# Design review: a minibinder against a tautomerase-like protein

The target is a 4-oxalocrotonate tautomerase-like domain-containing protein from Pseudomonadota.

Target sequence: MPIIRITVPEGTELSKKDIIRTEIKSAVLRTLAPKETKYDYVSVSEAHGVIGDGLPVVDVDLRPGREAERKKALVDAIARILFDALNVDSKDIYVLFRENVAENHYTGGSPLPEWKPASHLDSSDQ

Starting minibinder: SELEAEVERILALLGSLNPQYRDDFAEMIRVYQKNMPGLSDDQMIAVARRLAEDYIIAYKVGQGDN

Backbone model:
Amino acid sequence: MPIIRITVPEGTELSKKDIIRTEIKSAVLRTLAPKETKYDYVSVSEAHGVIGDGLPVVDVDLRPGREAERKKALVDAIARILFDALNVDSKDIYVLFRENVAENHYTGGSPLPEWKPASHLDSSDQ
Amino acid sequence: SELEAEVERILALLGSLNPQYRDDFAEMIRVYQKNMPGLSDDQMIAVARRLAEDYIIAYKVGQGDN
């Protein structure tokens, strides 16, 4: 289960934060393909002060095993979402992926299994 | 309405794949209706269908361990 934390500028309208949260959750579904969706694993917060040059930062915590193409697709989707909502250029968005072994992720008191895609769905353009 | 019928169809479809998808999708639709009230019914149907496709993709890939 990926955890997505989006830090946006102080004063960002609540309606924009709600749309960002919803769109990024949808993008996570189509790119990282999590099985469990019961929990809201996408949160938006405001930075007090300036982070870097005051531009959005996105932290993604997940298990290893997602292919580089999936991560790139999520980065591209985040860039489009933040441009549409906040008029932020893609060059000004920082996205950090942090992979941690499956047994270090707990939900409901139990560690997660390793993430593996369905084999035929995970086949690239072959 | 046509929008209500399409949303109910999608809720039933997603719920048959995973009951949690139904609740998630319902929340996403409420967020759009609250925050983008100027969308026409046809525009909302397009949003609903786009969001639903992302759940279908996750379901197909997530049939392996998640």

Every structure and every outcome below is computed, judged from modelled complexes; nothing here has been measured.

## The central faces of helix 3 and helix 2

Step 1 makes one substitution in helix 3 of the binder, Tyr55 to Arg. My guess is that Tyr55 to Arg weakens binding by a large margin, so the starting design remains the current lead. Tyr55 packs against the target's Leu29. Arg55 still does, and adds a hydrogen bond to the target's Ser26, while the binder's Asp24 loses its hydrogen bond to the target's Thr37. A likely reason is that a charged chain suits greasy Leu29 less well than an aromatic ring.

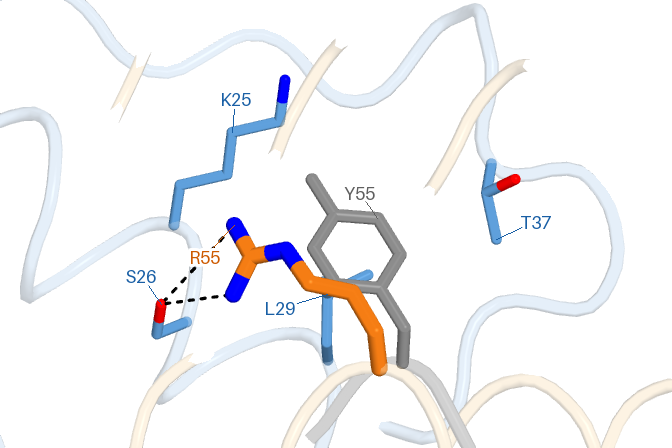
Tyr55 to Arg beside the target's Lys25, Ser26, Leu29 and Thr37, with the old side chain in gray, the new one in orange and the target's residues in blue. Only one of the repeated predictions is pictured each time, with dashes for its possible hydrogen bonds; the text follows the consensus of the predictions, so the two can differ.

Step 2 pairs two substitutions in helix 2, Gln20 to Ser and Tyr32 to Leu. In simulations of the complex, the double variant is predicted to bind far less favorably than the current lead, which stays. Gln20 packs on the target's Lys38; Ser20 instead hydrogen-bonds to Thr37. Tyr32 packs on the target's Ile19 and Thr22 and hydrogen-bonds to Glu23, whereas Leu32 keeps only Thr22. Losing the polar end of Tyr32 may matter, but the pair was never separated.

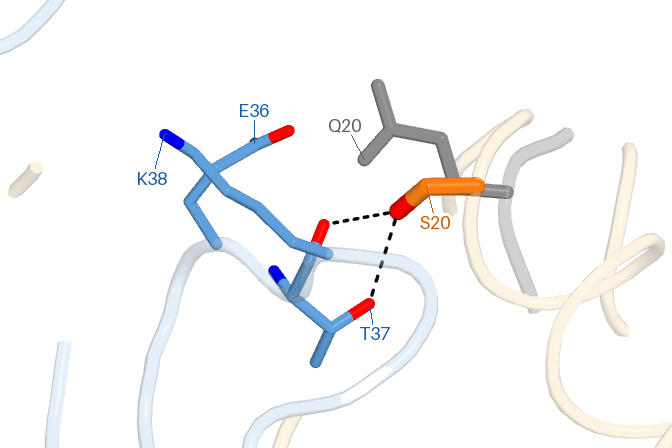
Gln20 to Ser beside the target's Glu36, Thr37 and Lys38.

Step 3 changes Leu51 to Asn, in helix 3. Following this substitution, the binder is predicted to bind the target much more weakly, and the current lead is kept. Leu51 only grazes the target's Ser26, and the model cannot place Asn51 reliably. Swapping a nonpolar side chain for a polar one may be unwelcome here, though so slight a contact does not account for so large a drop.

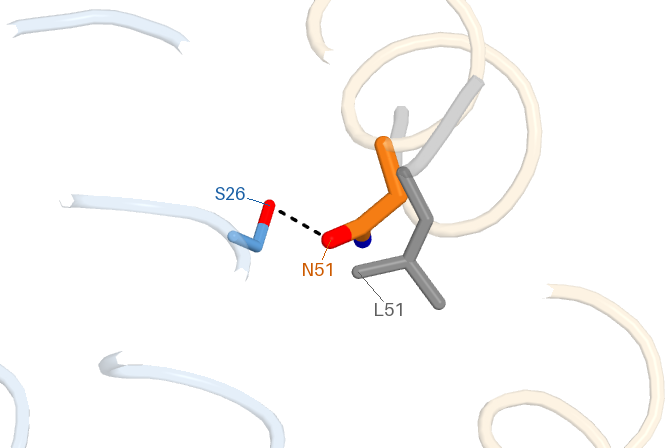
Leu51 to Asn beside the target's Ser26.

Step 4 returns to position 55 with Tyr55 to Leu. My guess is that Tyr55 to Leu weakens binding, plainly but less drastically than Arg did, and the lead does not change. Leu55 still packs on the target's Leu29, while the binder's Met28 loses its packing on Ser26. Leucine matches the greasy surface but has no aromatic ring, which is perhaps what is missed.

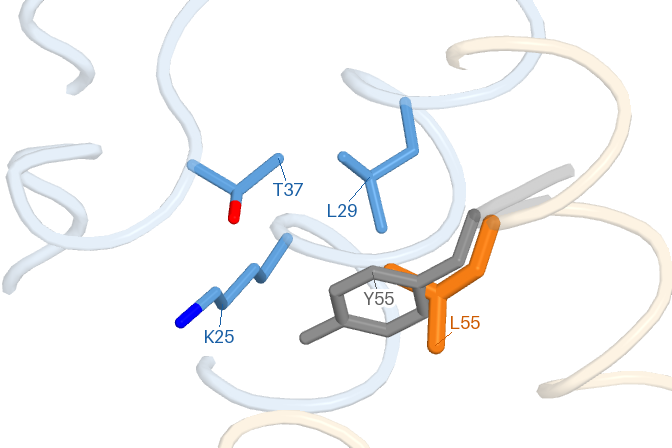
Tyr55 to Leu beside the target's Lys25, Leu29 and Thr37.

## The loop after helix 2, and along helix 3

Step 5 substitutes Met36 with Leu, in the loop that follows helix 2. In simulations of the complex, the Leu36 variant is predicted to bind about as favorably as the current lead, and it is not carried forward. Both side chains pack on the target's Ile19, and the binder's Tyr32 gains packing on Glu23. The likely reading is that one nonpolar side chain of this size serves as well as the other.

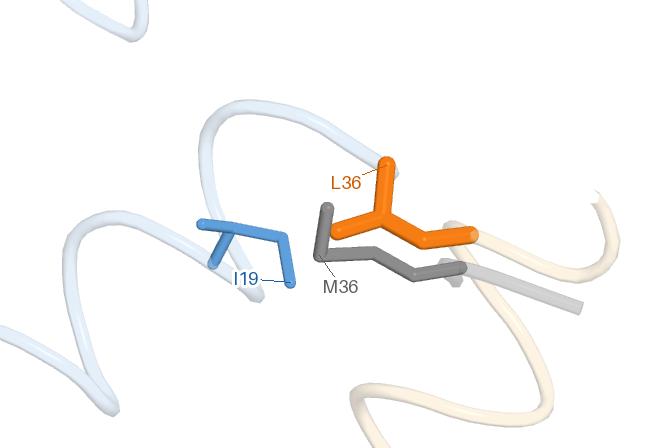
Met36 to Leu beside the target's Ile19.

Step 6 tries Tyr55 to Gly. Following this substitution, the binder is predicted to bind the target much more weakly, so Tyr55 stays in the lead. The packing on the target's Leu29 disappears, leaving Gly55 with a marginal touch on Arg30, and the whole binder sits differently in the model. Glycine has no side chain to fill the space, which probably explains much of the loss.

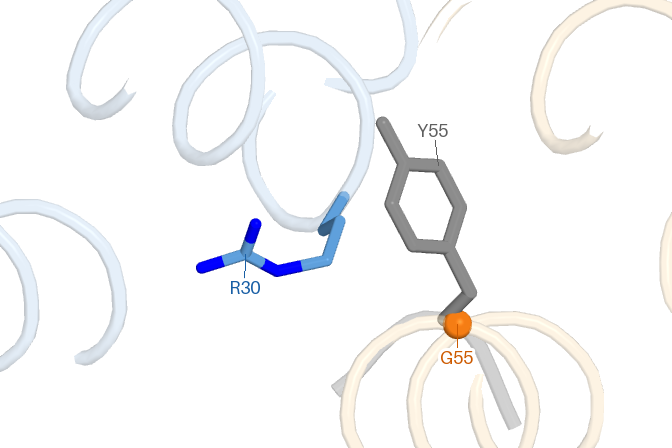
Tyr55 to Gly near the target's Arg30, with the earlier binder laid onto the new pose.

Step 7 combines two helix 3 substitutions, Asp54 to Asn and Val61 to Glu. My guess is that Asp54 to Asn with Val61 to Glu weakens binding, and neither is kept. Asp54 hydrogen-bonds to the target's Ser26, forms a salt bridge with Arg30 and packs on Ser26, Leu29 and Arg30. Asn54 keeps the hydrogen bond but not the salt bridge or the Leu29 packing. Val61 packs on the target's Ala33 and Pro117, with a backbone-to-backbone hydrogen bond to Ala118; Glu61 trades these for a salt bridge with Arg70. Losing the negative charge at 54 is a plausible cause, but this step cannot assign blame.

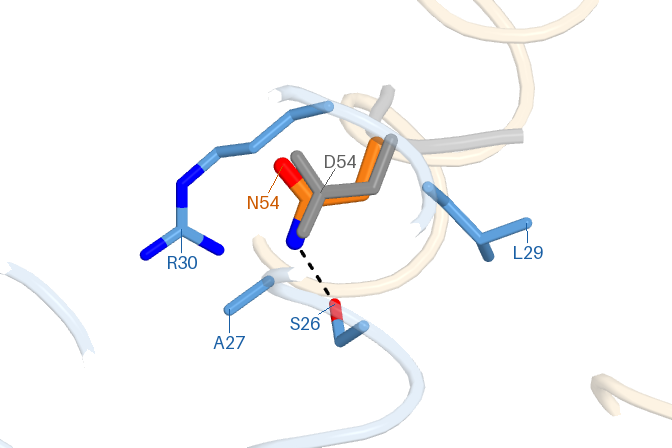
Asp54 to Asn beside the target's Ser26, Ala27, Leu29 and Arg30.

Step 8 changes Ile57 to Thr, also in helix 3. In simulations of the complex, the Thr57 variant is predicted to bind less favorably than the current lead, which carries on unchanged. Both side chains pack on the target's Arg30, so the contacts alone do not explain the result. Threonine is smaller and more polar than isoleucine, and may cover that long side chain less well.

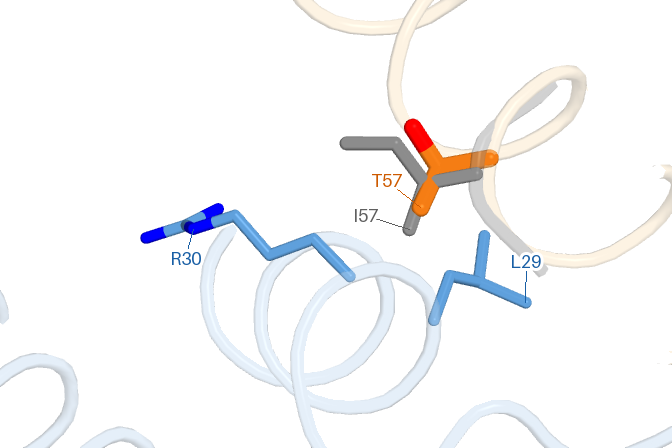
Ile57 to Thr beside the target's Leu29 and Arg30.

Step 9 puts Trp at position 55 in place of Tyr. Following Tyr55 to Trp, the binder is predicted to bind the target much more weakly, and the lead keeps its tyrosine. Where Tyr55 packs on the target's Leu29, Trp55 has no dependable placement. Tryptophan is aromatic too, but larger, so the space here may simply be too small for it.

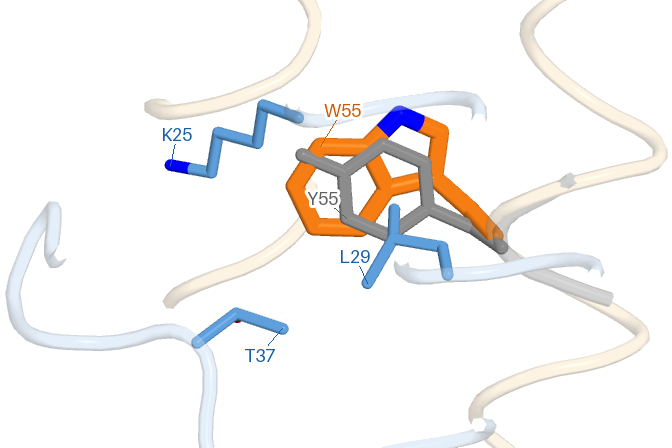
Tyr55 to Trp beside the target's Lys25, Leu29 and Thr37.

Step 10 changes Gln63 to Asp, near the end of helix 3. My guess is that Gln63 to Asp strengthens binding, and the Asp63 design becomes the current lead. Gln63 has no steady contact with the target; Asp63 forms a salt bridge with the target's Lys35. The binder's Tyr32 also gains packing on Glu23. Opposite charges meeting where there was no contact is the likeliest reason.

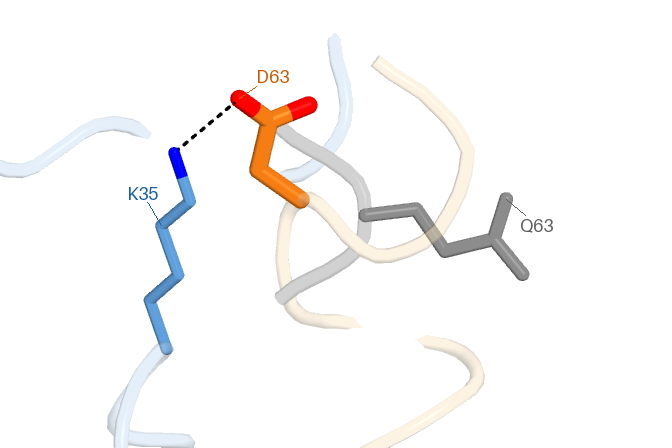
Gln63 to Asp beside the target's Lys35.

## Helix 2, facing Lys38, Arg21 and Thr22

Step 11 substitutes Gln20 with Tyr, at the start of helix 2's contact face. In simulations of the complex, the Tyr20 variant is predicted to bind less favorably than the current lead, so Gln20 stays. Both side chains pack on the target's Lys38, and nothing in the contacts explains the loss. The added bulk may be poorly accommodated.

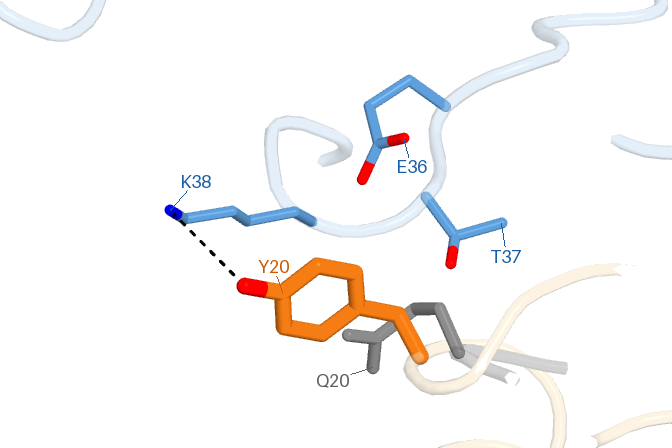
Gln20 to Tyr beside the target's Glu36, Thr37 and Lys38.

Step 12 changes Glu27 to Gln, in the middle of helix 2. Following this substitution, the binder is predicted to bind the target more weakly, and Glu27 is retained. In the current lead, Glu27 lies only at the edge of contact with the target's Arg21; Gln27 has no steady contact at all. Removing a negative charge near an arginine could cost something, even where the two are not firmly paired.

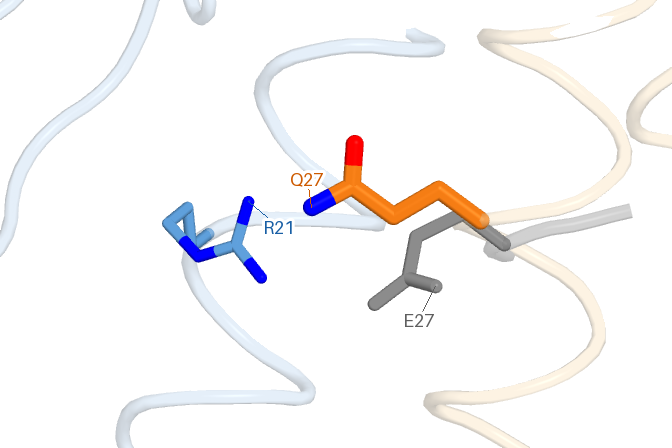
Glu27 to Gln beside the target's Arg21.

Step 13 changes Met28 to Leu, one position further along helix 2. My guess is that Met28 to Leu weakens binding by a large margin, and the lead stands. Met28 packs on the target's Thr22 and Lys25; Leu28 holds only Thr22. Elsewhere, the backbone of the binder's Gly64 gains a hydrogen bond to the target's Arg63. The shorter leucine probably cannot cover as much surface as methionine.

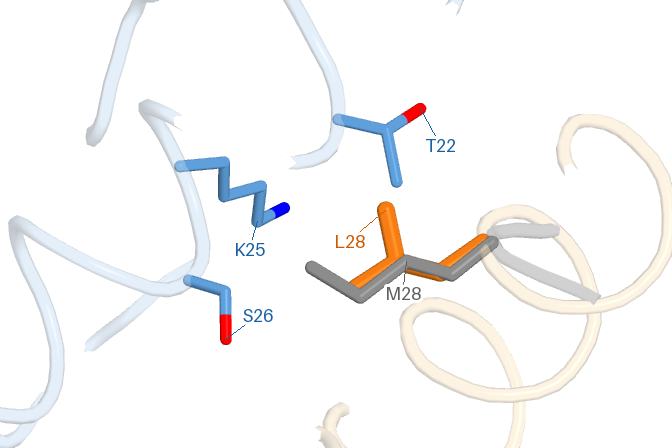
Met28 to Leu beside the target's Thr22, Lys25 and Ser26.

## The far end of helix 3 and its neighbors

Step 14 makes two substitutions, Val61 to Glu in helix 3 and Asp65 to Asn in the loop beyond it. In simulations of the complex, the double variant is predicted to bind more favorably than the current lead and replaces it. Val61 packs on the target's Ala33; Glu61 instead forms a salt bridge with Arg70. Asp65 has no steady contact, and Asn65 makes only faint ones with the target's Lys35 and Pro113. The new charge pair is the more visible change, but the two substitutions are not separated.

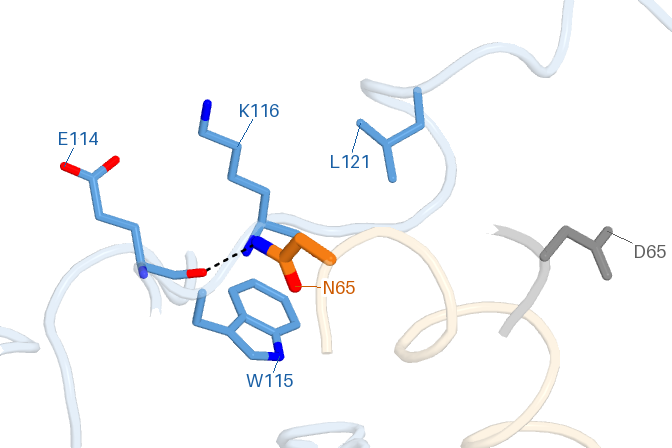
Asp65 to Asn near the target's Glu114, Trp115, Lys116 and Leu121, with the earlier binder laid onto the new pose.

Step 15 joins Arg50 to His and Ala58 to Leu, both in helix 3. Following these substitutions, the binder is predicted to bind the target much more weakly, and both are dropped. Arg50 has a salt bridge with the target's Glu23, which His50 replaces with a hydrogen bond. Ala58 packs on Leu29; Leu58 reaches Ala33 and Pro34 as well. The binder's Met28 loses its packing on Ser26. The extra contacts at 58 do not rescue the design, perhaps because the larger side chain crowds its surroundings.

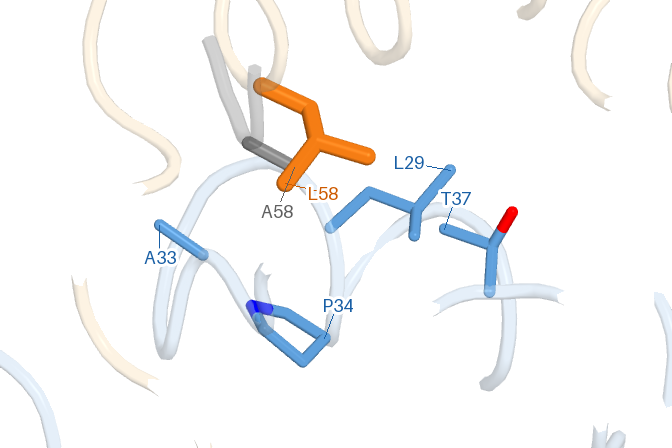
Ala58 to Leu beside the target's Leu29, Ala33, Pro34 and Thr37.

Step 16 changes Leu51 to Tyr. My guess is that Leu51 to Tyr leaves binding about unchanged, and the lead keeps Leu51. Leu51 barely meets the target's Glu23 and Ser26, while Tyr51 packs on Thr22, Glu23 and Ser26 and hydrogen-bonds to Thr22 and Glu23. Meanwhile the binder's Tyr32 loses its contacts with Thr22 and Glu23. The new tyrosine seems to take over work already being done.

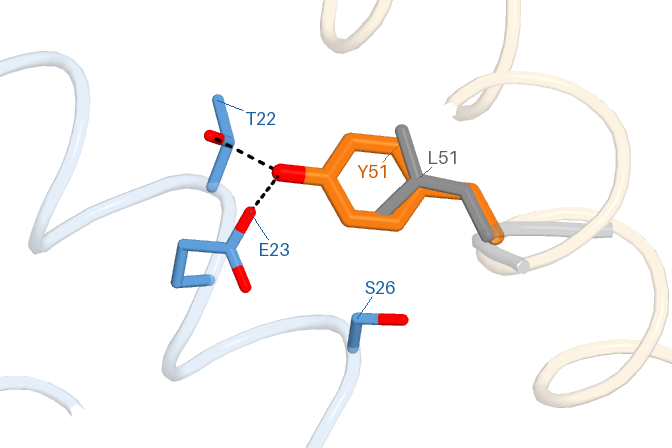
Leu51 to Tyr beside the target's Thr22, Glu23 and Ser26.

## Helix 2 again, and the C-terminal tail

Step 17 changes Tyr32 to Pro. In simulations of the complex, the Pro32 variant is predicted to bind far less favorably than the current lead, which is unchanged. Tyr32 packs on the target's Ile19, Thr22 and Glu23 and hydrogen-bonds to Glu23; Pro32 has no steady contact. Proline lacks the aromatic ring and hydroxyl, and also tends to disrupt a helix, so both may contribute.

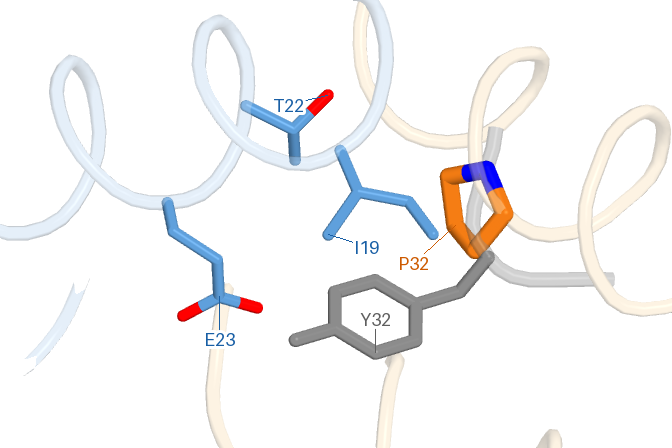
Tyr32 to Pro beside the target's Ile19, Thr22 and Glu23.

Step 18 combines Val31 to Glu in helix 2 with Asp54 to Tyr in helix 3. Following these substitutions, the binder is predicted to bind the target much more weakly, and neither is adopted. Val31 packs on the target's Asp18; Glu31 makes a salt bridge with Arg21. Tyr54 packs on Ser26, Leu29 and Arg30 but loses Asp54's hydrogen bond to Ser26 and salt bridge with Arg30. Losing that charge is a plausible cause, though the pair leaves it unproven.

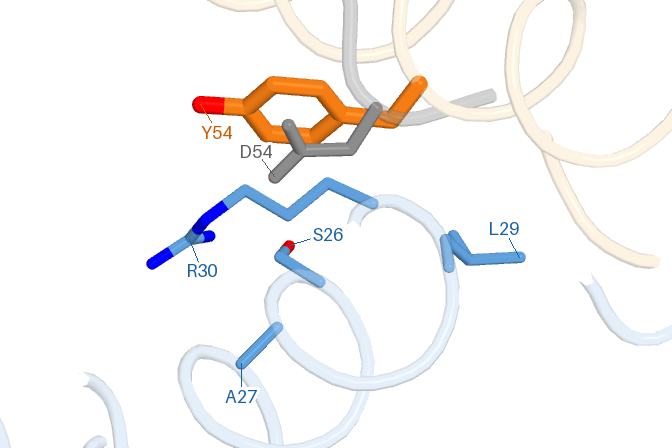
Asp54 to Tyr beside the target's Ser26, Ala27, Leu29 and Arg30.

Step 19 pairs Tyr21 to Leu in helix 2 with Asn66 to Asp at the C-terminus. My guess is that Tyr21 to Leu with Asn66 to Asp weakens binding by a large margin, and the lead is retained. Both Tyr21 and Leu21 pack on the target's Thr37. Asn66 barely reaches Lys35, while Asp66 forms a salt bridge with it. The binder's Asp24, however, loses its salt bridge with Lys25. That loss may contribute, but neither substitution can be singled out.

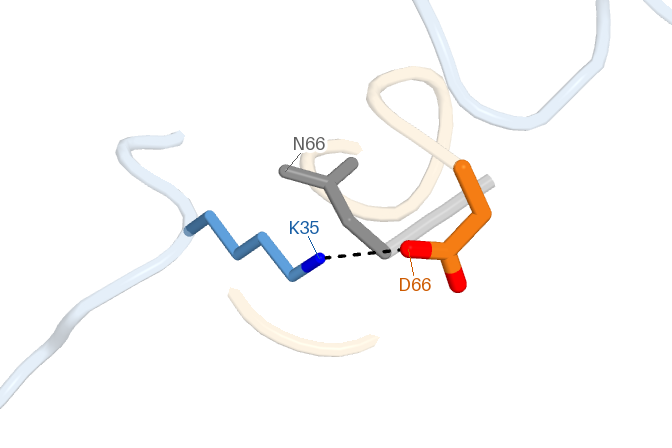
Asn66 to Asp beside the target's Lys35, with the earlier binder laid onto the new pose.

The overall best is therefore the design from step 14, carrying Glu61, Asp63 and Asn65. It is predicted to bind far better than the starting design.

Final minibinder: SELEAEVERILALLGSLNPQYRDDFAEMIRVYQKNMPGLSDDQMIAVARRLAEDYIIAYKEGDGNN

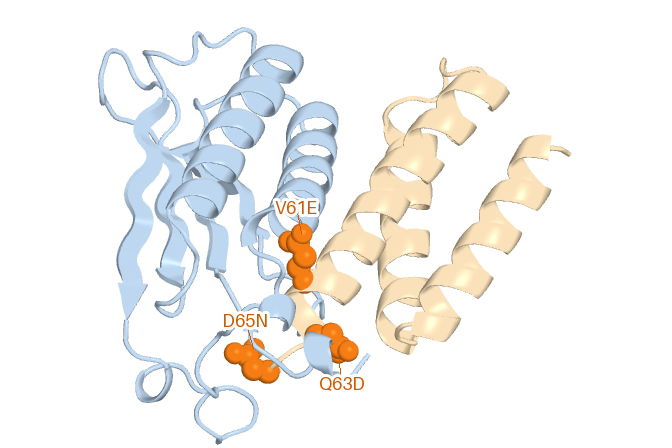
The whole final complex, with the target in pale blue, the binder in pale orange and the side chains that differ from the start as orange spheres.

## What this target wants from a binder

The predictions favor two helices that combine nonpolar packing with well-placed charge. On helix 3, position 55 wants tyrosine against the target's Leu29: Arg, Leu, Gly and Trp all fare worse. Position 57 favors isoleucine over threonine, and position 51 tolerates leucine or tyrosine but not asparagine. On helix 2, Tyr32 and Met28 carry much of the contact with Ile19, Thr22, Glu23 and Lys25. Keep both, and avoid proline at 32 or leucine at 28. Position 36 accepts methionine or leucine.

For charge, Asp63 is the clearest gain, although its salt bridge with Lys35 is not among the final model's listed contacts. Glu61, facing Arg70, is promising but was only tried alongside other changes. Keep Asp54 near Arg30 and Arg50 near Glu23, with the same caution, since their replacements also came in pairs. Glu27 is worth keeping too.

Avoid judging a substitution by its new contacts alone. Leu58 and Asp66 both gained some in designs predicted to be much weaker, and Tyr20 kept its contact yet still fared worse.